Designing a minibinder against the acetylase RimI

The surface our binder covers is the exposed edge of a beta strand near the target's N terminus, together with the helix beside it and a few nearby loops. The target is ribosomal protein S18 acetylase RimI from Paraburkholderia, and the binder is a 63-residue minibinder. All structures and binding outcomes here are computed predictions, not laboratory measurements.

Target sequence: MNDESVVVIVRREDPCTLDGRMLVDEAAACAALYAEDGGQARFCVDDVRSSRSAFVIARAVDGHAIGCGALRRLSFEVAELKRIYRRPEWRGVGALILTFLETAAHDLGYRRVVLQTREANRRAIAFYQRHGYTTTEPFGDYAGVGDARCFMKALPPPREM

Starting binder: MRLSEVEQMVFMLDPRRRWVDVWVRFRDGRRALRRILDPDLVRRLLAASPPDFLRIFLEHERR

Computed backbone of the complex, before any changes:
Amino acid sequence: MNDESVVVIVRREDPCTLDGRMLVDEAAACAALYAEDGGQARFCVDDVRSSRSAFVIARAVDGHAIGCGALRRLSFEVAELKRIYRRPEWRGVGALILTFLETAAHDLGYRRVVLQTREANRRAIAFYQRHGYTTTEPFGDYAGVGDARCFMKALPPPREM
Amino acid sequence: MRLSEVEQMVFMLDPRRRWVDVWVRFRDGRRALRRILDPDLVRRLLAASPPDFLRIFLEHERR
Repeated sequence: MNDESVVVIVRREDPCTLDGRMLVDEAAACAALYAEDGGQARFCVDDVRSSRSAFVIARAVDGHAIGCGALRRLSFEVAELKRIYRRPEWRGVGALILTFLETAAHDLGYRRVVLQTREANRRAIAFYQRHGYTTTEPFGDYAGVGDARCFMKALPPPREM
Repeated sequence: MRLSEVEQMVFMLDPRRRWVDVWVRFRDGRRALRRILDPDLVRRLLAASPPDFLRIFLEHERR
């Protein structure tokens, strides 16, 4: 059972730090548990170190890392979320990470956010549906991946220029 | 705002921005979003260690 944290910090950070690398590896391992093809999730850290991308770490008040998430450019108007992950004892952290990344995508000028999970990952599916994501046609490398469930969410219009 | 009424505060930090969002959940179920635009406060929060965030925020609230 985790202790409650009155304060949580969700911060844009470099994925190449020790905490970043550990969280990405944990997220990959978690994703692989649900994939029929062994979870050949392609996550390139360079995809999230550019100007139109983001990597975030959620931390408890004592500085311990408790979750992460990534946003990369899929196309000019579409961002993809990857590696949305929380350590098991830290409930509710995924929603905080999702809020950060959706706000970041909007501020970076994207019109839509997409992501993929696997049909066996019922908790993730329910999580995204609760947060306003709807099923969409497979995108990118997920065309032809039979157990992939792809989701999308439209973002608000850009702020006036 | 009284700390005794707060269940959770979430600070959303991006060094590339000029603002910090703070999501507050109260024990009675109310929620609030505060966007911090004060340049000095934003600089302090972006530079702060996690244990200092609450103190820095409360000093700004002047309460």

The binder's first strand, from M9 to L13, pairs through backbone hydrogen bonds with target V6, V8, V10 and R12. Its side chains alternate between the two faces of the sheet. We compare each mutant with the parent, the best design so far, and mutations always refer to the binder.

Would M12I+D14N+P50W be preferred over the parent for engaging the target? Prediction: no, the parent binds far better. Binder M12 lies against target V10, L96, T99 and F100, binder D14 forms a salt bridge with target R12, and binder P50 rests on target V61 and G63. The mutant cannot be placed reliably, so we cannot tell whether branching, lost charge or added bulk is responsible.

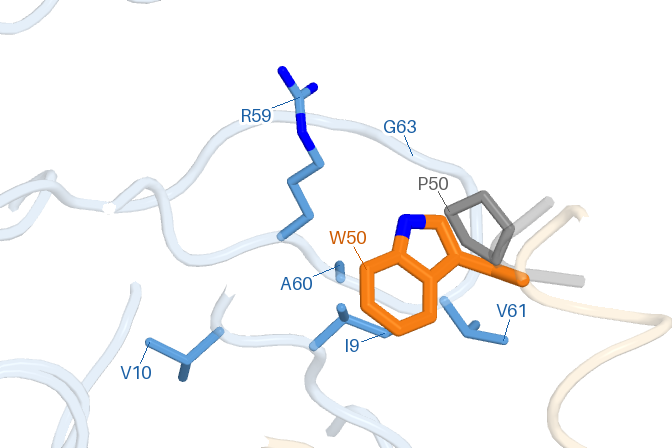
P50W laid onto the parent's pose near target R59, V61 and G63, with the old side chain gray, the new one orange and target residues blue. Each close-up shows one of several predicted models, with close polar atoms joined by dashes; the discussion ignores those that don't recur across predictions.

Does R16Q represent an improvement in binding? Prediction: no, binding is about the same. Glutamine replaces a close approach of like charges with a hydrogen bond to target R12, but gives up hydrogen bonds to the backbone of target S50 and S51. The effects may cancel, and the parent stays.

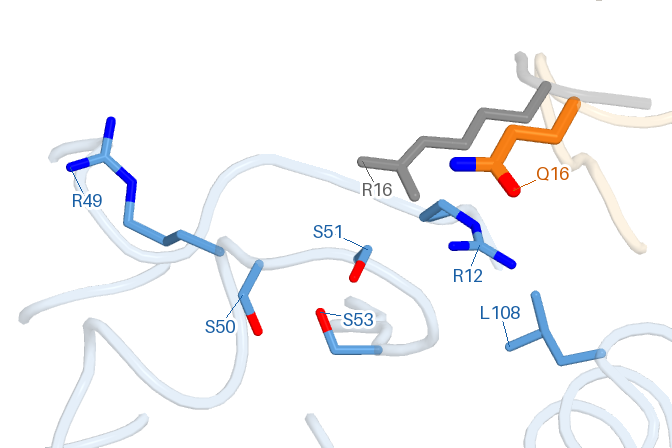
R16Q beside target R12, S50 and S51.

Could M9V+L13S+D14L boost affinity for the target? Prediction: no, it likely reduces binding greatly. Binder M9 pairs through its backbone, which valine could also do. Serine, however, lacks the bulk that binder L13 sets against target I9 and R11, and leucine cannot replace the salt bridge to target R12. These are only plausible causes, since no dependable bound structure emerges.

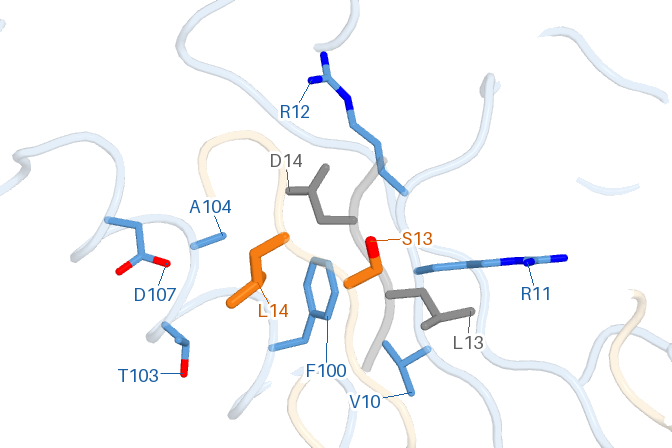
L13S and D14L near target R11, R12 and F100.

Would L46H be preferred over the parent? Prediction: yes, it binds better, and it becomes the parent. Both residues hydrogen-bond to target R11 through their backbone, so the local contact does not explain the gain. Elsewhere, binder Q8 now meets target V6 and binder P15 meets target R12 and F100, while binder L13 and D14 lose some contacts.

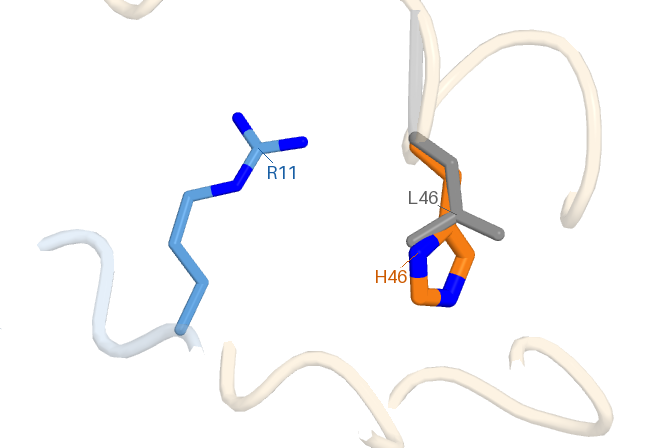
L46H beside target R11.

Does L3V+L13R+R18I improve binding? Prediction: no, it is a large regression. The mutant's position on the target is uncertain, so we reason from the parent, where the backbone of binder L3 bonds to target S5. L13R would put a positive charge beside target R11, and R18I removes a salt bridge to target D107. Either could hurt.

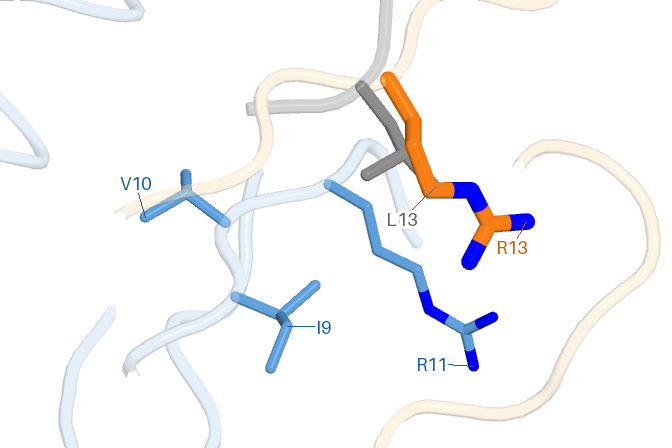
L13R near target I9, V10 and R11.

Could V6T strengthen binding? Prediction: no, binding likely stays level. Threonine keeps the backbone hydrogen bond to target S5 and adds one from its hydroxyl. Such a bond may merely replace one to water, and the mutation is not kept.

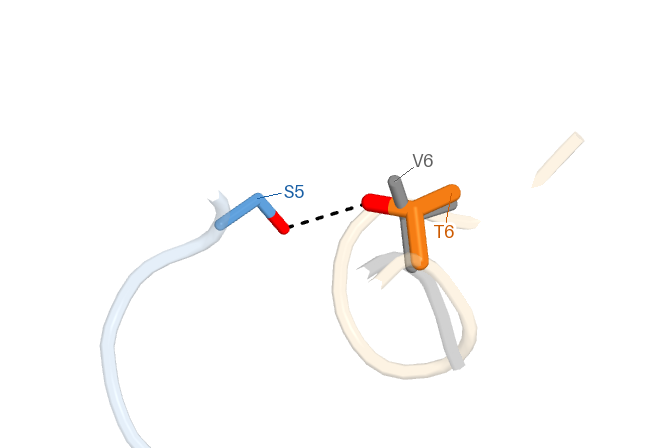
V6T beside target S5.

Would L54M engage the target better than the parent does? Prediction: no, neither binds better. Binder L54, in the second helix, only grazes target V7, whereas the longer methionine settles against it. Restraining a more flexible side chain may offset that contact, and leucine stays.

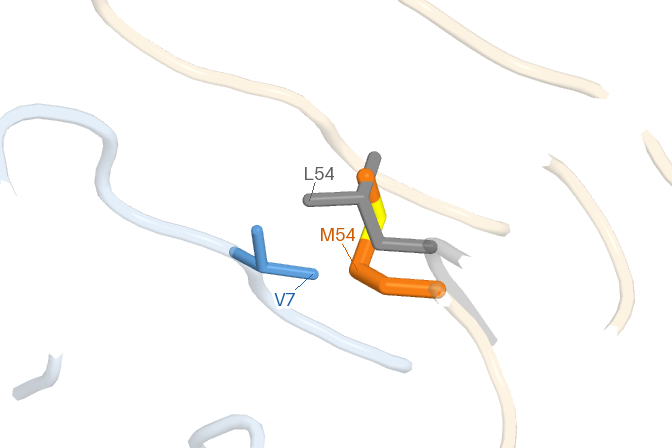
L54M beside target V7.

Is Q8F+L13A+P50K an improvement? Prediction: no, a regression. Binder F8 touches target V6 as glutamine does, and binder A13 still touches target R11 while gaining a backbone bond to target R12. Binder K50, though, loses proline's contact with target V61 and brings a positive charge close to target R59. Repulsion is a reasonable suspect, but it is not tested alone.

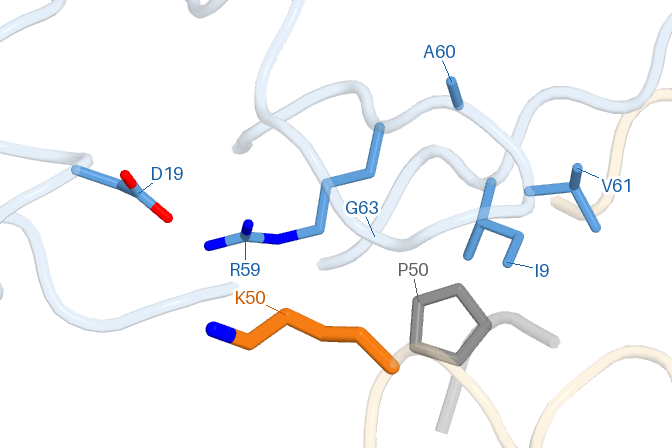
P50K near target R59, V61 and G63.

Could M9I+M12F+L13V boost affinity? Prediction: yes, it likely boosts binding, and all three mutations join L46H in the parent. Binder I9 keeps the pairing with target V6 and V8, and binder F12 occupies methionine's place among target V10, L96, T99 and F100. Target R12 gains a backbone bond from binder V13 and a salt bridge from binder D14, but the previous mutant gains these too, so they cannot be the whole explanation. Beta-branched isoleucine and valine may steady the strand, and phenylalanine may fill the hydrophobic pocket better. We cannot divide the credit.

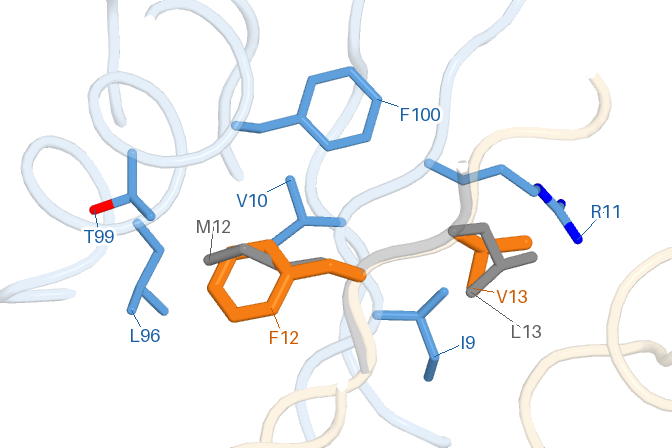
M12F and L13V among target V10, R11, L96, T99 and F100.

Would D14E+R16P+R27M be preferred over this parent? Prediction: no, the parent binds far better. Binder E14 keeps the salt bridge to target R12, and binder R27 has little contact to lose. Proline, however, gives up the hydrogen bonds from binder R16 to the backbone of target S50, S51 and S53, and may distort its own loop. Binder residues 6 to 8 also let go of target S5 and V6, suggesting that both ends of the strand suffer.

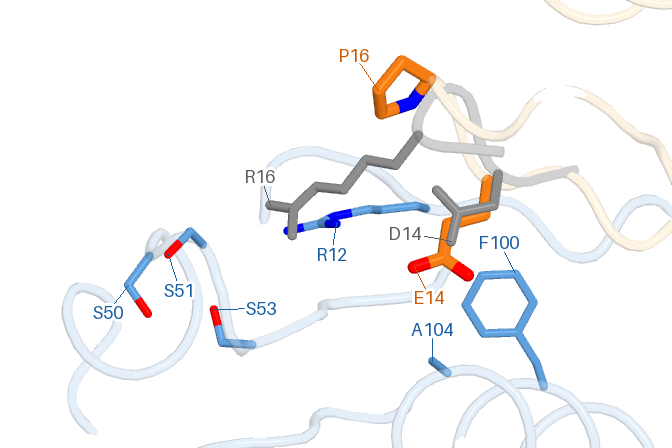
D14E and R16P near target R12, S50, S51 and S53.

Does F11M improve binding to the target? Prediction: no, it is a regression. The backbone bonds to target V8 and V10 survive, but methionine loses the ring's packing against target V7 and I9, and binder P50 slips off target V61. Strand pairing apparently needs support from a side chain that covers this hydrophobic face.

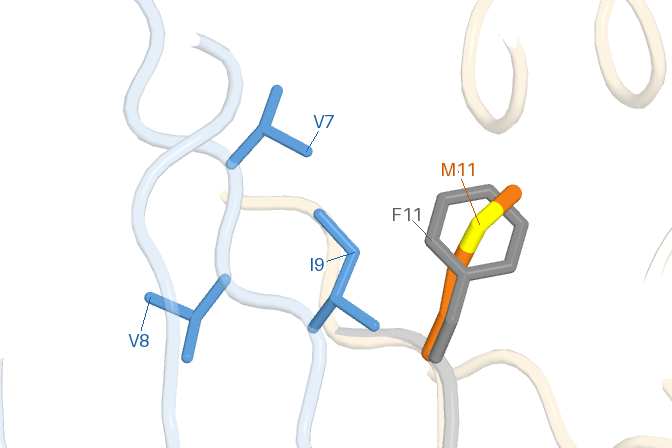
F11M beside target V7, V8 and I9.

Could F12Y tighten binding? Prediction: no, it likely weakens binding sharply. Tyrosine touches the same pocket residues and even hydrogen-bonds to the backbone of target L96. Yet despite new contacts elsewhere, target R12 loses its backbone bond to binder V13 and its salt bridge to binder D14. The hydroxyl may be costly to bury and may push the strand's end out of place.

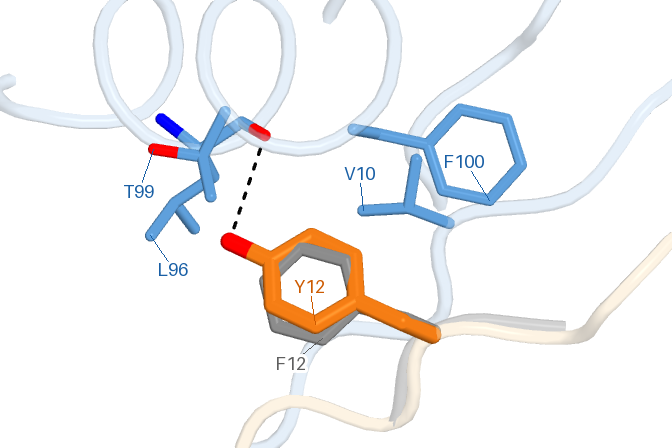
F12Y among target V10, L96, T99 and F100.

Would P51A be favored over the parent? Prediction: no, neither binds better. Binder P51 only brushes target V61. Alanine, which has the amide hydrogen that proline lacks, makes a backbone hydrogen bond with it. Lost rigidity may balance that gain, and proline stays.

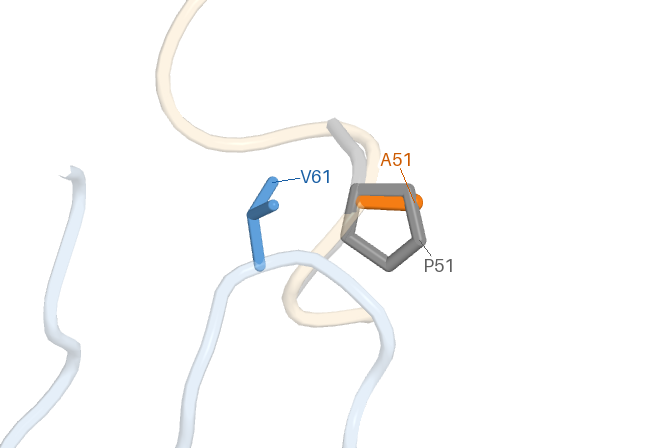
P51A beside target V61.

Does E7R represent an improvement? Prediction: no, binding is neither better nor worse. Arginine loses the backbone bond to target V6 and only skims target D3 and V6, while binder V10 gains contact with target V8. This end of the strand seems to tolerate even a charge reversal. The parent is unchanged.

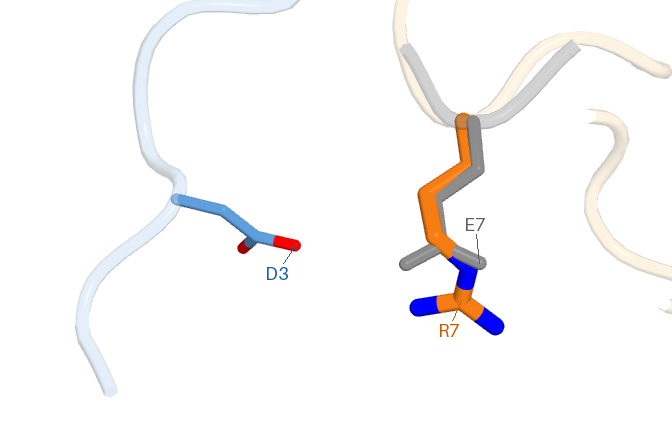
E7R near target D3.

Could V6T+Q8K+W23F raise affinity? Prediction: no, binding likely stays level. Threonine again adds a hydrogen bond to target S5, and lysine keeps the contact with target V6. The smaller phenylalanine no longer reaches target L96 and T99, so that contact is either minor or compensated. None is carried forward.

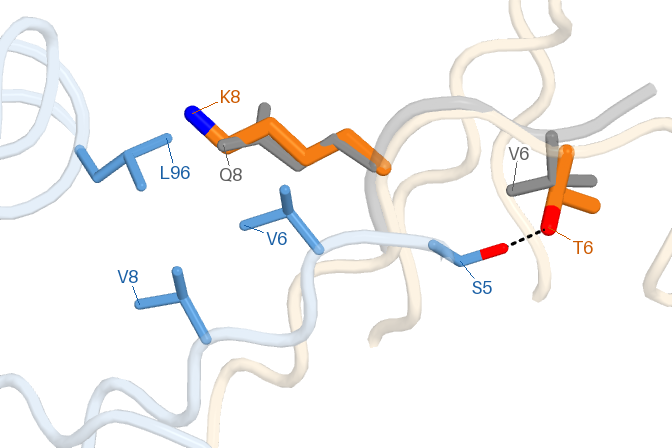
Q8K and V6T near target S5, V6 and V8.

Would F12K be preferred for engaging the target? Prediction: no, the parent binds far better. Lysine hydrogen-bonds to target T99 and touches target F100, but abandons target V10 and L96. As with tyrosine, binder V13 and D14 lose their hold on target R12. A charged group is probably a poor match for this largely nonpolar pocket.

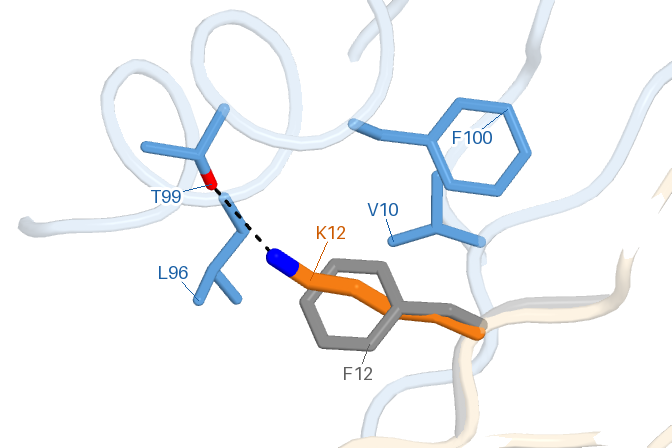
F12K among target V10, L96, T99 and F100.

Does D14Y+R16E+P50Y improve on the parent? Prediction: no, it is a large regression. Binder Y50 makes new hydrogen bonds to target R11 and E13. But binder Y14 cannot form the salt bridge to target R12, and binder E16 leaves target S50, S51 and S53 to lie by target L108 and the similarly charged D107. The losses in this loop plausibly outweigh the new contacts.

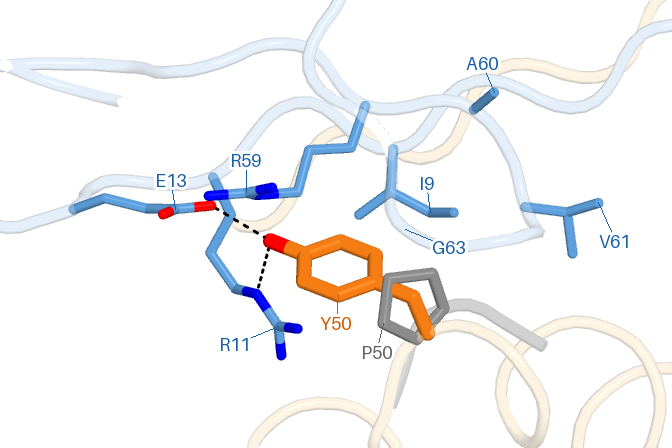
P50Y near target I9, R11, E13 and R59.

Could E7D+Q8M+R27F boost affinity? Prediction: no, binding likely stays level, and the parent stands. Binder D7 keeps the backbone bond to target V6, and binder M8 still leans on that residue. Binder F27 makes no lasting contact where arginine has only a faint one, and binder W23 loses target T99. The central pairing is preserved, which may be why little changes.

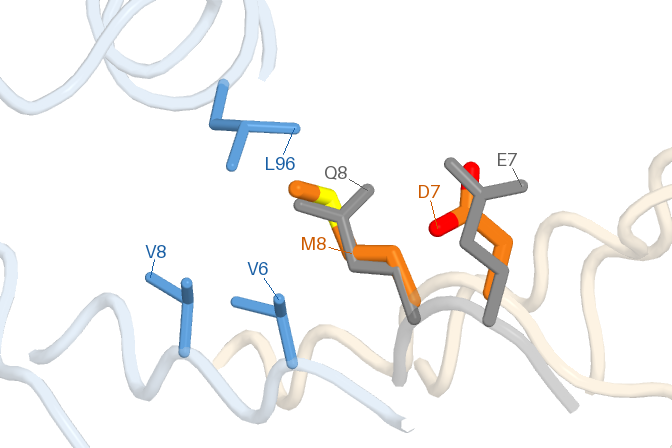
E7D and Q8M near target V6, V8 and L96.

The best design overall is M9I+M12F+L13V+L46H, which is predicted to bind better than the start and has a confidently modelled interface.

Final binder: MRLSEVEQIVFFVDPRRRWVDVWVRFRDGRRALRRILDPDLVRRLHAASPPDFLRIFLEHERR

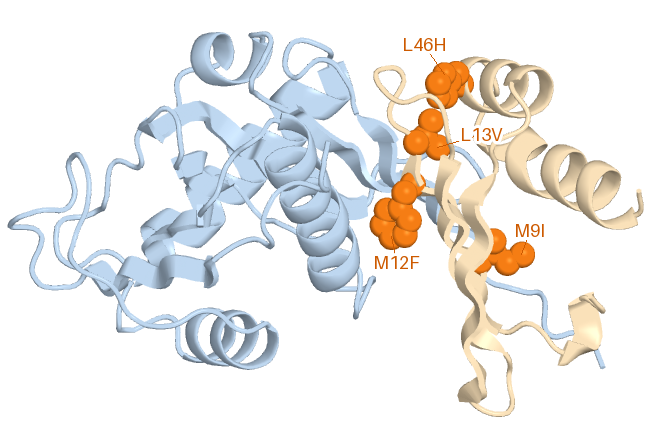
The final complex, with the target pale blue, the binder pale orange and the side chains that differ from the start as orange spheres.

What, then, does this target want? The predictions favor a binder strand paired with target V6 through R12, with hydrophobic side chains on both faces. The clearest preferences are for phenylalanine at binder position 11, over target V7 and I9, and a nonpolar residue at position 12, among target V10, L96, T99 and F100. The favored combination puts phenylalanine there, with beta-branched residues at binder positions 9 and 13. Histidine is also favored at binder position 46, for reasons the contacts leave open.

More tentatively, because the evidence comes from combined mutations, the predictions favor keeping binder D14 opposite target R12 and a compact P50 against target V61 and G63. Binder position 16 accepts arginine or glutamine, and positions 6 to 8 tolerate several substitutions. The predictions argue against methionine at binder position 11, a hydroxyl or positive charge in the pocket at position 12, and possibly new positive charges beside target R11 and R59. An extra hydrogen bond at the rim does not by itself improve predicted binding.